Biochemist: The target is the LysR family transcriptional regulator YiaU from Gammaproteobacteria, possibly just one domain: MTKLQLKYRELKIISVIAASENISHAATVLGIAQANVSKYLADFESKVGLKVFDRTTRQLMLTPFGTALLPYINDMLDRNEQLNNFIADYKHEKRGRVTIYAPTGIITYLSKHVIDKIKRYR
The starting binder is a nanobody: EVQLVESGGGLVQAGGSLRLFCAASGFPVGAFYMAWLRQAPGKRREWVADISTTGRTRYADSVKDRFTISRDNAKNTVSLQMNSLKPEDTAIYFCARLYPFFDPNSPNVDGGVAYWGQGTQVTVSS

This is the structural model for those sequences.
Amino acid sequence: MTKLQLKYRELKIISVIAASENISHAATVLGIAQANVSKYLADFESKVGLKVFDRTTRQLMLTPFGTALLPYINDMLDRNEQLNNFIADYKHEKRGRVTIYAPTGIITYLSKHVIDKIKRYR
Amino acid sequence: EVQLVESGGGLVQAGGSLRLFCAASGFPVGAFYMAWLRQAPGKRREWVADISTTGRTRYADSVKDRFTISRDNAKNTVSLQMNSLKPEDTAIYFCARLYPFFDPNSPNVDGGVAYWGQGTQVTVSS
Repeated sequence: MTKLQLKYRELKIISVIAASENISHAATVLGIAQANVSKYLADFESKVGLKVFDRTTRQLMLTPFGTALLPYINDMLDRNEQLNNFIADYKHEKRGRVTIYAPTGIITYLSKHVIDKIKRYR
Repeated sequence: EVQLVESGGGLVQAGGSLRLFCAASGFPVGAFYMAWLRQAPGKRREWVADISTTGRTRYADSVKDRFTISRDNAKNTVSLQMNSLKPEDTAIYFCARLYPFFDPNSPNVDGGVAYWGQGTQVTVSS
């Protein structure tokens, strides 16, 4: 099977369209022209070979395929956000490490980000 | 059609507990970020908690360790367990379906909400 090379931007657009249930509203949320949203949706459906949305009504409704697909898309977007948060936390800890180690005496290296991560995994 | 129906609100004494339920129809709750928001009289709507499609939860500092959001995909419901209630928790509580990338620190949290329920009143007496 050919590899569907799905890009993050495509997944984000599909997710926003599903949440908006309206191409015009999705365009506003995404900050791009409505015609571009429609094109991205059509290109995505052509690439995967299945309809994600049913366009027989004024509002876009998820097809059975779209309903089954959406959790996978949103899981990938959620995981990407988690990765971004990790990178940001790591950069803040590293920057704070240089600044915080100016005082005299022994310093326990515990940042708010480390404590917050420990709480999340408990 | 998309519907969110909250229940479980009521009058409770300070220190008590209450469990809110949100029955969703027209979409699977597991496919979207779901949230609870609240609005006290004369105040702006504020974010309380949300749950991601993978089950990751976030809480406002004011309710952390006292409230627990959960989701039941089989029943298509979202719930909020509220413990150690305080008078300042008095508000109308709304179940919400969020857009992706909702920012709870935004000055306008309403802009990140795709659908609201009608809300359920929670009153915590002193």
Where is the site?

Structural biologist: On a mostly helical target surface, including Val16, Ala19, Val29, Leu70 and Pro71, alongside acidic Glu21, Asp75, Asp78 and Glu81. Numbering runs sequentially along each chain, without an antibody scheme. Every structure and binding outcome here is computed rather than measured.

Biochemist: Does binding survive R97L, in the binder's CDR3, intact?

Structural biologist: The starting nanobody can't be placed reliably, so its contacts, including Arg97's, are unknown. Predicted binding is intact but no better, so arginine stays. Leu97 only grazes target Ala19.

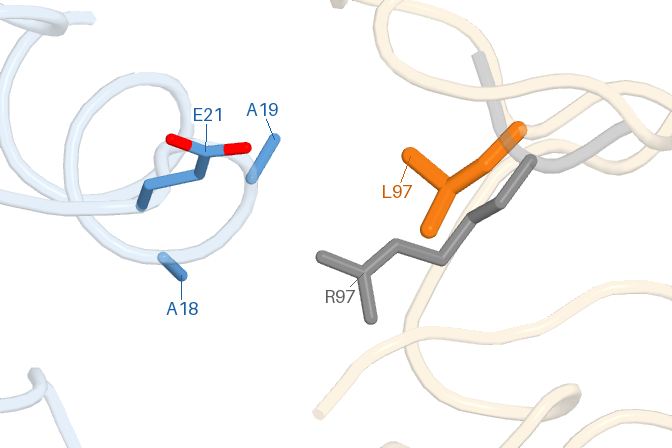
R97L near target Ala18, Ala19 and Glu21, with the old side chain gray, the new one orange and target residues blue. The close-ups each come from a single predicted structure, whose polar contacts are dashed; the discussion ignores those that don't recur across predictions.

Biochemist: Any binding penalty from Y99N, in the same loop?

Structural biologist: Yes, a predicted penalty. Placement remains uncertain, so I can only suggest that small, polar asparagine lacks the ring's packing surface.

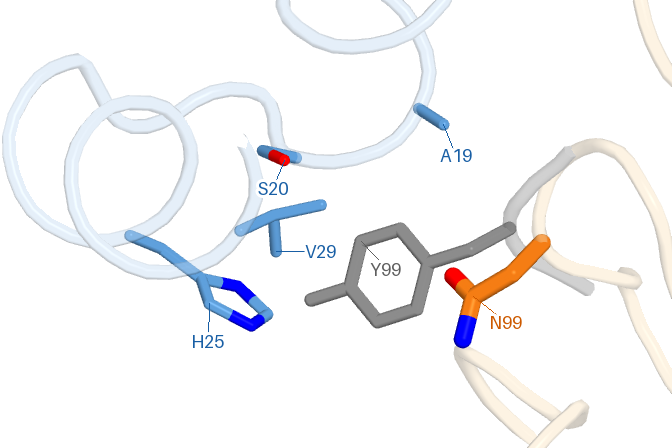
Y99N near target Ala19, Ser20, His25 and Val29.

Biochemist: Does Y99S make the association less stable?

Structural biologist: Yes, it is modelled as less stable. Serine offers a hydroxyl without the ring, again hinting that bulk matters, though there are no reliable contacts to check.

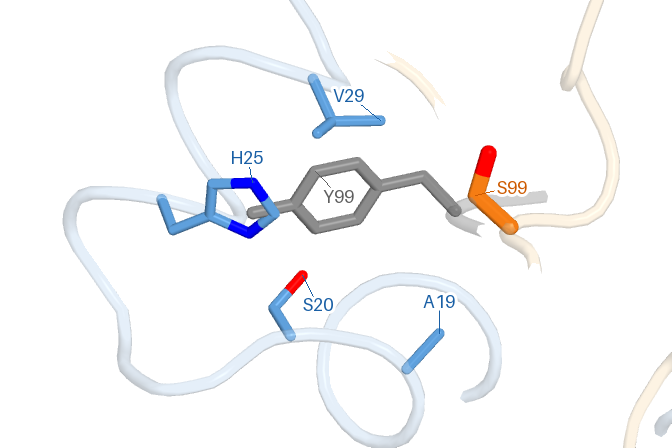
Y99S near target Ala19, Ser20, His25 and Val29.

Biochemist: Assume F101T is introduced in CDR3. Is binding predicted to drop?

Structural biologist: Yes, it's predicted to drop. The binding geometry is unresolved, but threonine may offer too little hydrophobic surface.

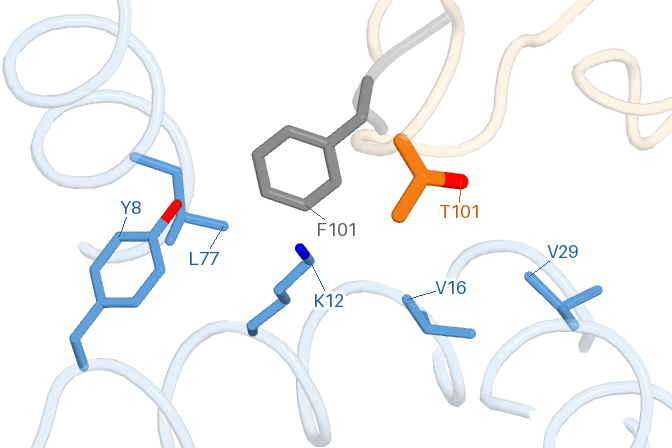
F101T near target Tyr8, Lys12, Val16, Val29 and Leu77.

Biochemist: Where does P28D, in CDR1, stand relative to the running best?

Structural biologist: About level in predicted binding, so proline stays. This design has no dependable placement to interpret either.

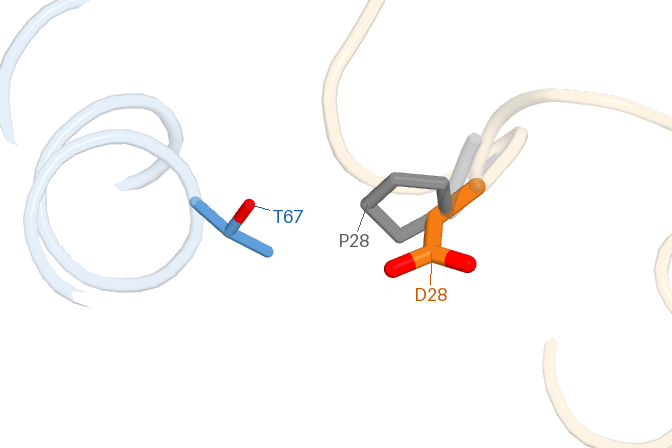
P28D near target Thr67.

Biochemist: Does binding survive F101A intact?

Structural biologist: No, it's predicted to weaken. Contacts remain uncertain, but alanine is nonpolar, so threonine's polarity probably isn't the whole problem at this position.

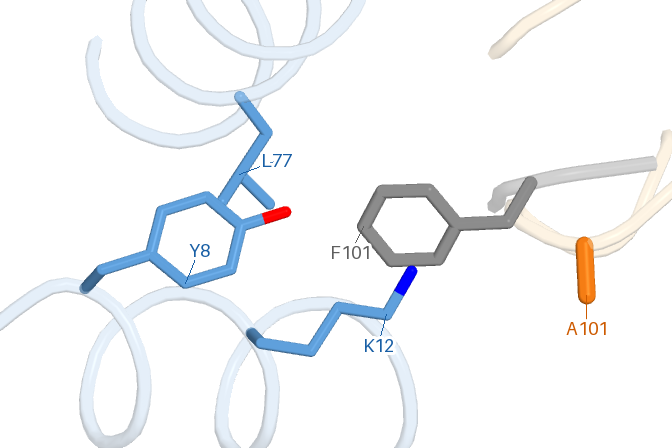
F101A near target Tyr8, Lys12 and Leu77.

Biochemist: Any penalty from Y115K, at the end of CDR3?

Structural biologist: None; it's a predicted bonus, and this becomes the running best. The nanobody now has a definite placement, with Lys115 just brushing target Glu21. Charge attraction may help, but so light a contact doesn't fully explain the gain.

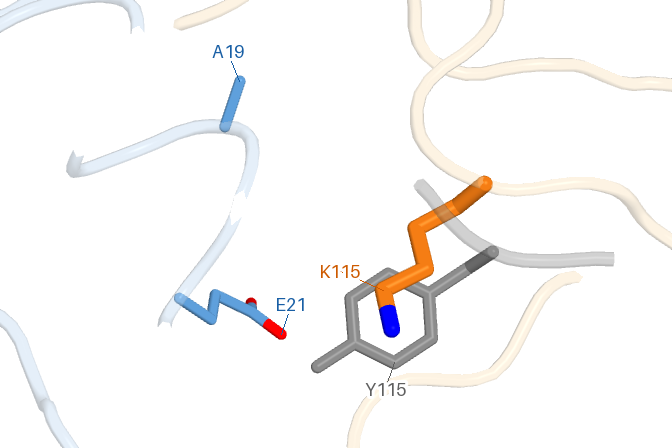
Y115K near target Ala19 and Glu21.

Biochemist: On that background, does R97K make the association less stable?

Structural biologist: Arg97 rests against target Ala19, hydrogen-bonds to its backbone and forms a salt bridge with target Glu21. With lysine, computed stability is about the same, so arginine stays. Lys97 keeps both Ala19 interactions without the salt bridge, which suggests the bridge is dispensable.

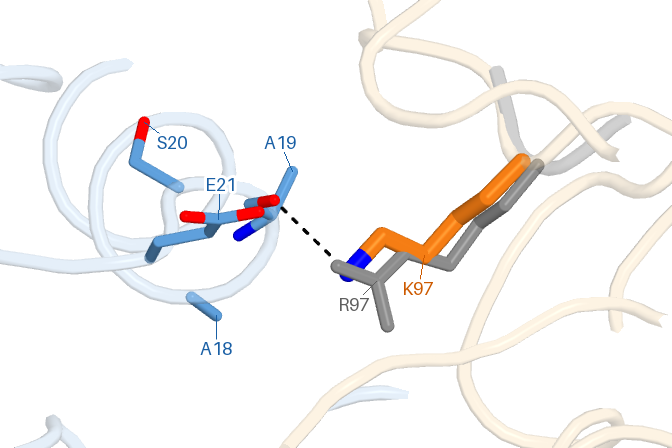
R97K near target Ala18, Ala19, Ser20 and Glu21.

Biochemist: Suppose F101N goes in. Is binding expected to drop?

Structural biologist: Phe101 lies against target Val29, and yes, a drop is expected. Asn101 merely skims target Lys12, and binder Tyr99 loses its hydrogen bond to target Ser20. As with threonine and alanine, the likely cost is losing a large hydrophobic side chain.

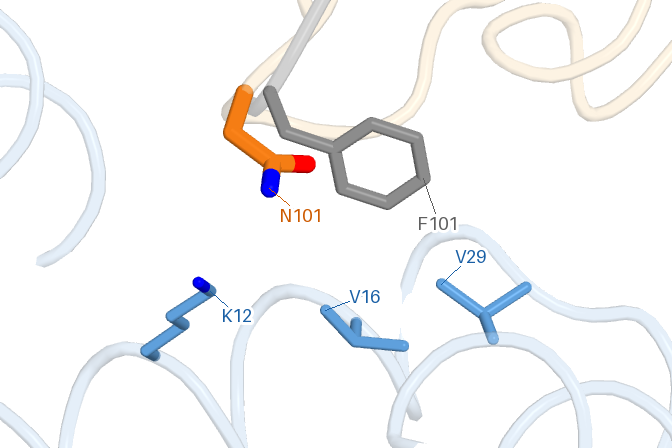
F101N near target Lys12, Val16 and Val29.

Biochemist: How does L98V, also in CDR3, compare with the running best?

Structural biologist: Leu98 hardly reaches target Ala19. The design is level in predicted binding and isn't kept. Val98 has no persistent contact. Elsewhere, binder Ser52 gains a hydrogen bond to target Asp78 and binder Phe101 meets target Lys12, without evident benefit.

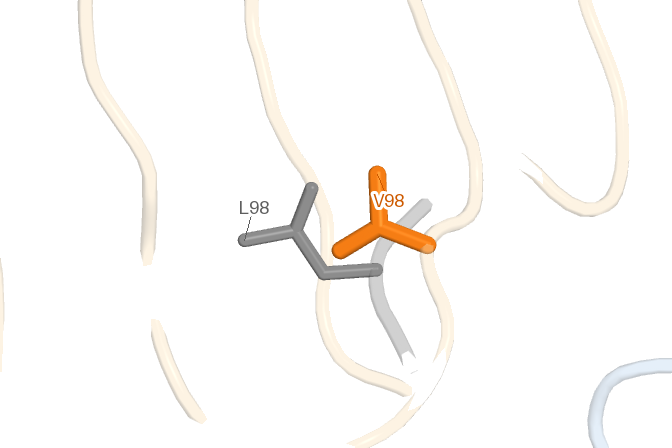
L98V, with no target residue close enough to draw.

Biochemist: Does binding survive Y99L intact?

Structural biologist: Tyr99 sits against target Val16, Ala19 and Val29 and hydrogen-bonds to Ser20. Predicted binding survives without improving, so tyrosine stays. Leu99 keeps the Ala19 and Val29 contacts. Binder Ser52 and Thr54 gain hydrogen bonds to target Asp78, binder Pro100 leaves target Leu77, and binder Phe101 trades target Val29 for Lys12. Since leucine serves where asparagine and serine don't, albeit on a different background, hydrophobic bulk probably matters more than the hydroxyl.

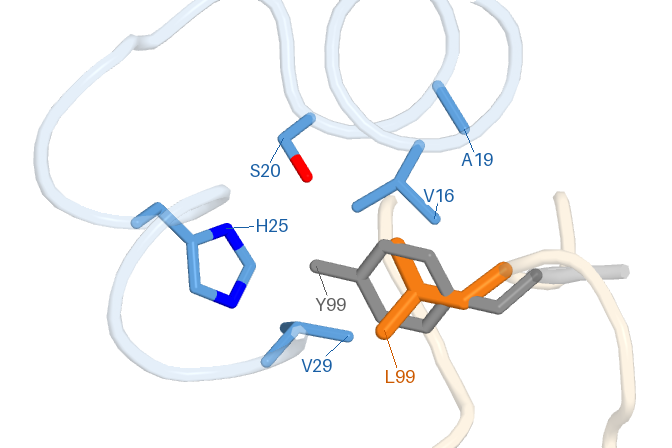
Y99L near target Val16, Ala19, Ser20, His25 and Val29.

Biochemist: Any binding penalty from A31Y, in CDR1?

Structural biologist: Ala31 nestles against target Leu70 and Pro71, and its backbone hydrogen-bonds to target Asn74. Yes, a penalty is predicted. Tyr31 keeps that bond and Pro71 but contacts target Thr67 instead of Leu70, perhaps because the ring can't fit where the methyl sits.

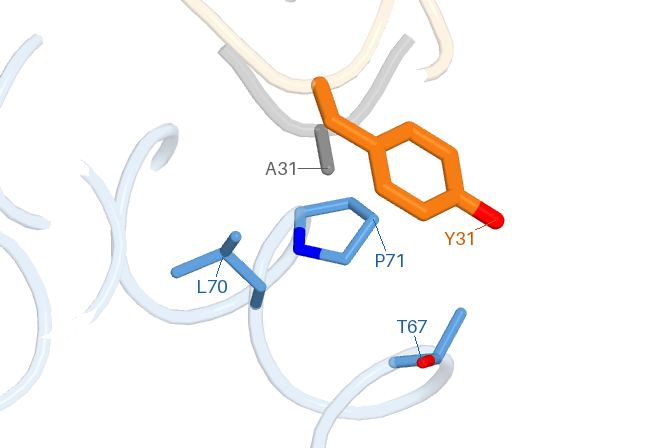
A31Y near target Thr67, Leu70 and Pro71.

Biochemist: Does D103N, in CDR3, destabilize the association?

Structural biologist: Asp103 has no lasting target contact. Modelled stability is about the same, and the substitution isn't kept. Asn103 finds no partner either, so this charge seems unimportant to the interface.

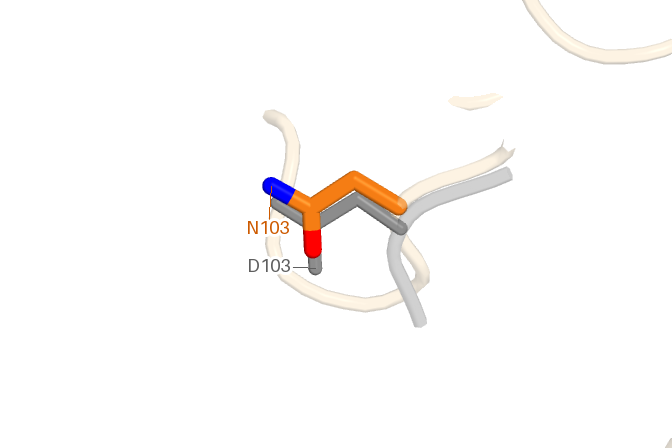
D103N, with no target residue close enough to draw.

Biochemist: Assume T53I is introduced in CDR2. Is binding predicted to drop?

Structural biologist: Thr53 lightly touches target Pro71, Asn74 and Asp75. Yes, it's predicted to drop, even though Ile53 packs against Pro71 and Asn74. A hydroxyl may suit this partly polar patch better than extra hydrocarbon.

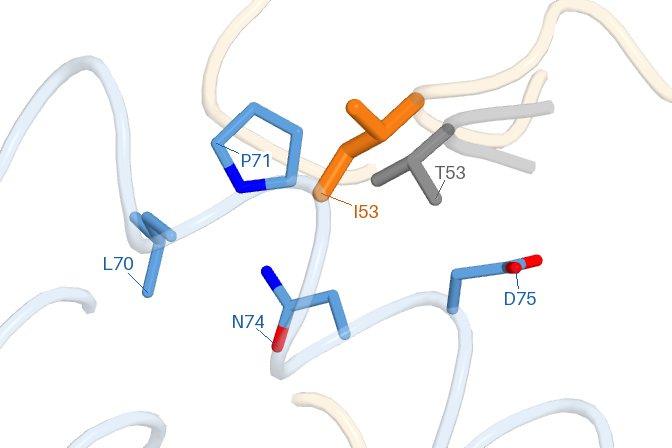
T53I near target Leu70, Pro71, Asn74 and Asp75.

Biochemist: Where does A31D stand against the running best?

Structural biologist: It replaces the methyl lying on target Leu70 and Pro71, and falls far behind in predicted binding. The nanobody can no longer be placed reliably. Burying a carboxylate against nonpolar residues is probably costly.

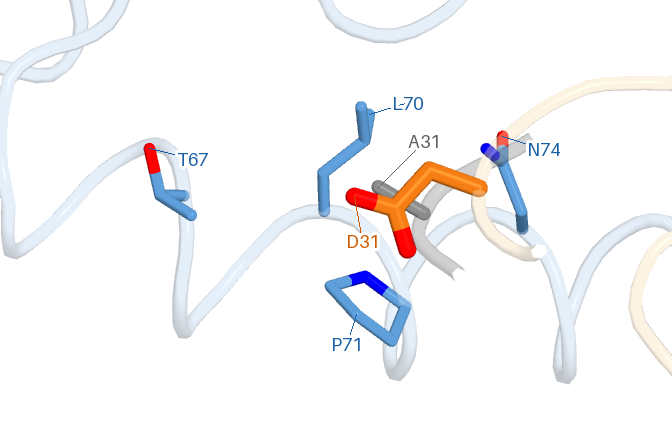
A31D near target Thr67, Leu70, Pro71 and Asn74.

Biochemist: Does binding survive A31I, replacing that same methyl?

Structural biologist: Yes, and it's predicted to improve, so A31I joins Y115K in the running best. Ile31 keeps the packing against target Leu70 and Pro71 and the backbone bond to Asn74. The nanobody shifts, and its Phe32 loses contact with Leu70. Isoleucine may fill the hydrophobic patch better, though the shift complicates that reading.

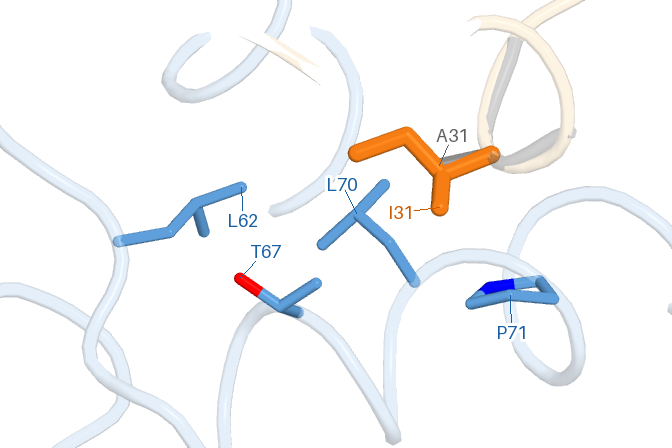
A31I near target Leu62, Thr67, Leu70 and Pro71.

Biochemist: Any penalty from S52R, in CDR2?

Structural biologist: Ser52 scarcely reaches target Asp78. There's no penalty; the predicted bonus is large, and the substitution is carried forward. Arg52 lies against Asp78 and forms salt bridges with it and target Glu81. Binder Thr53 gains packing against target Asn74, and both Thr53 and the backbone of binder Thr54 hydrogen-bond to target Asp75. The long, positive side chain probably anchors the loop on this acidic stretch.

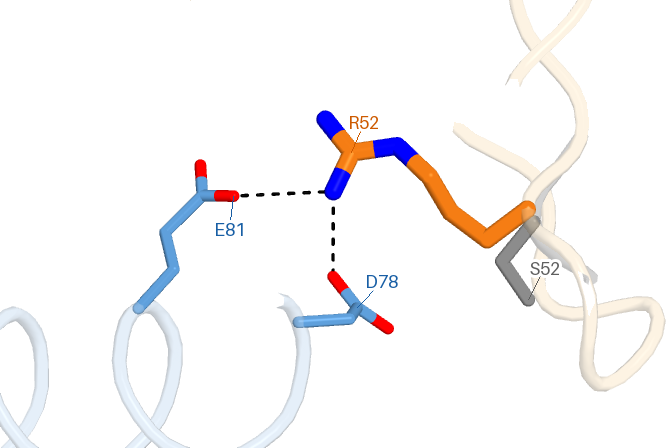
S52R near target Asp78 and Glu81.

Biochemist: Does I31F make the association less stable?

Structural biologist: Ile31 covers target Leu70 and Pro71, with its backbone bonded to Asn74. Yes, the association is predicted to be far less stable. Like tyrosine, Phe31 keeps Pro71 and the backbone bond but exchanges Leu70 for target Thr67. Binder Thr53 also loses its packing against Pro71. With no hydroxyl to blame, the ring's size or shape is the likely problem.

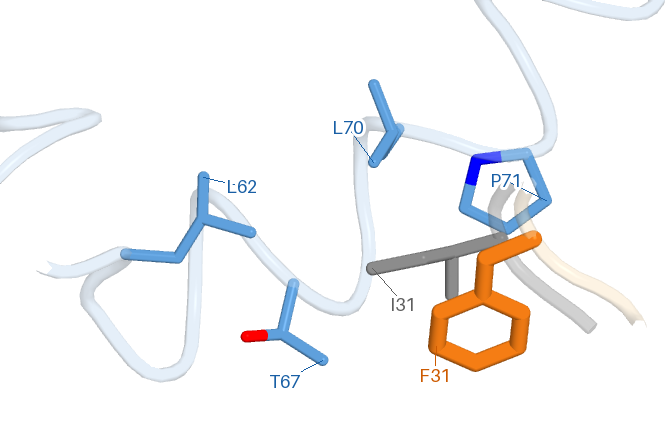
I31F near target Leu62, Thr67, Leu70 and Pro71.

Biochemist: Which design is best overall?

Structural biologist: The one combining A31I, S52R and Y115K, with a confidently modelled interface and far better predicted binding than the start: EVQLVESGGGLVQAGGSLRLFCAASGFPVGIFYMAWLRQAPGKRREWVADIRTTGRTRYADSVKDRFTISRDNAKNTVSLQMNSLKPEDTAIYFCARLYPFFDPNSPNVDGGVAKWGQGTQVTVSS

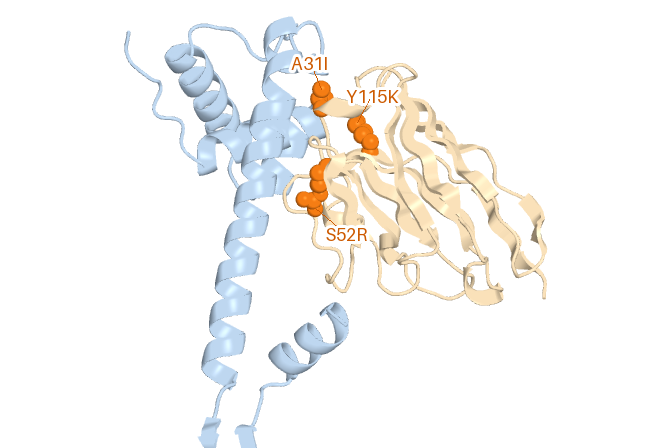
The final complex, target pale blue and binder pale orange, with side chains that differ from the start as orange spheres.

Biochemist: What does this target want from a binder?

Structural biologist: The predictions favor positive charge facing target Asp78 and Glu81, supplied by binder Arg52 alongside Arg56 and Arg58. Nearby, binder Tyr33, Thr53 and Thr54 provide hydrogen bonds. Binder position 31 favors a medium-sized aliphatic side chain against target Leu70 and Pro71, with binder Phe32 packing beside it.

In CDR3, they favor hydrophobic bulk around target Val16, Ala19 and Val29: tyrosine or leucine at 99 and phenylalanine at 101, flanking Pro100. Arginine or lysine serves at binder 97, and lysine is preferred to tyrosine at 115, for unclear reasons. The binder choices they disfavor are aromatic rings or aspartate at 31, isoleucine at 53, and small side chains at 99 or 101.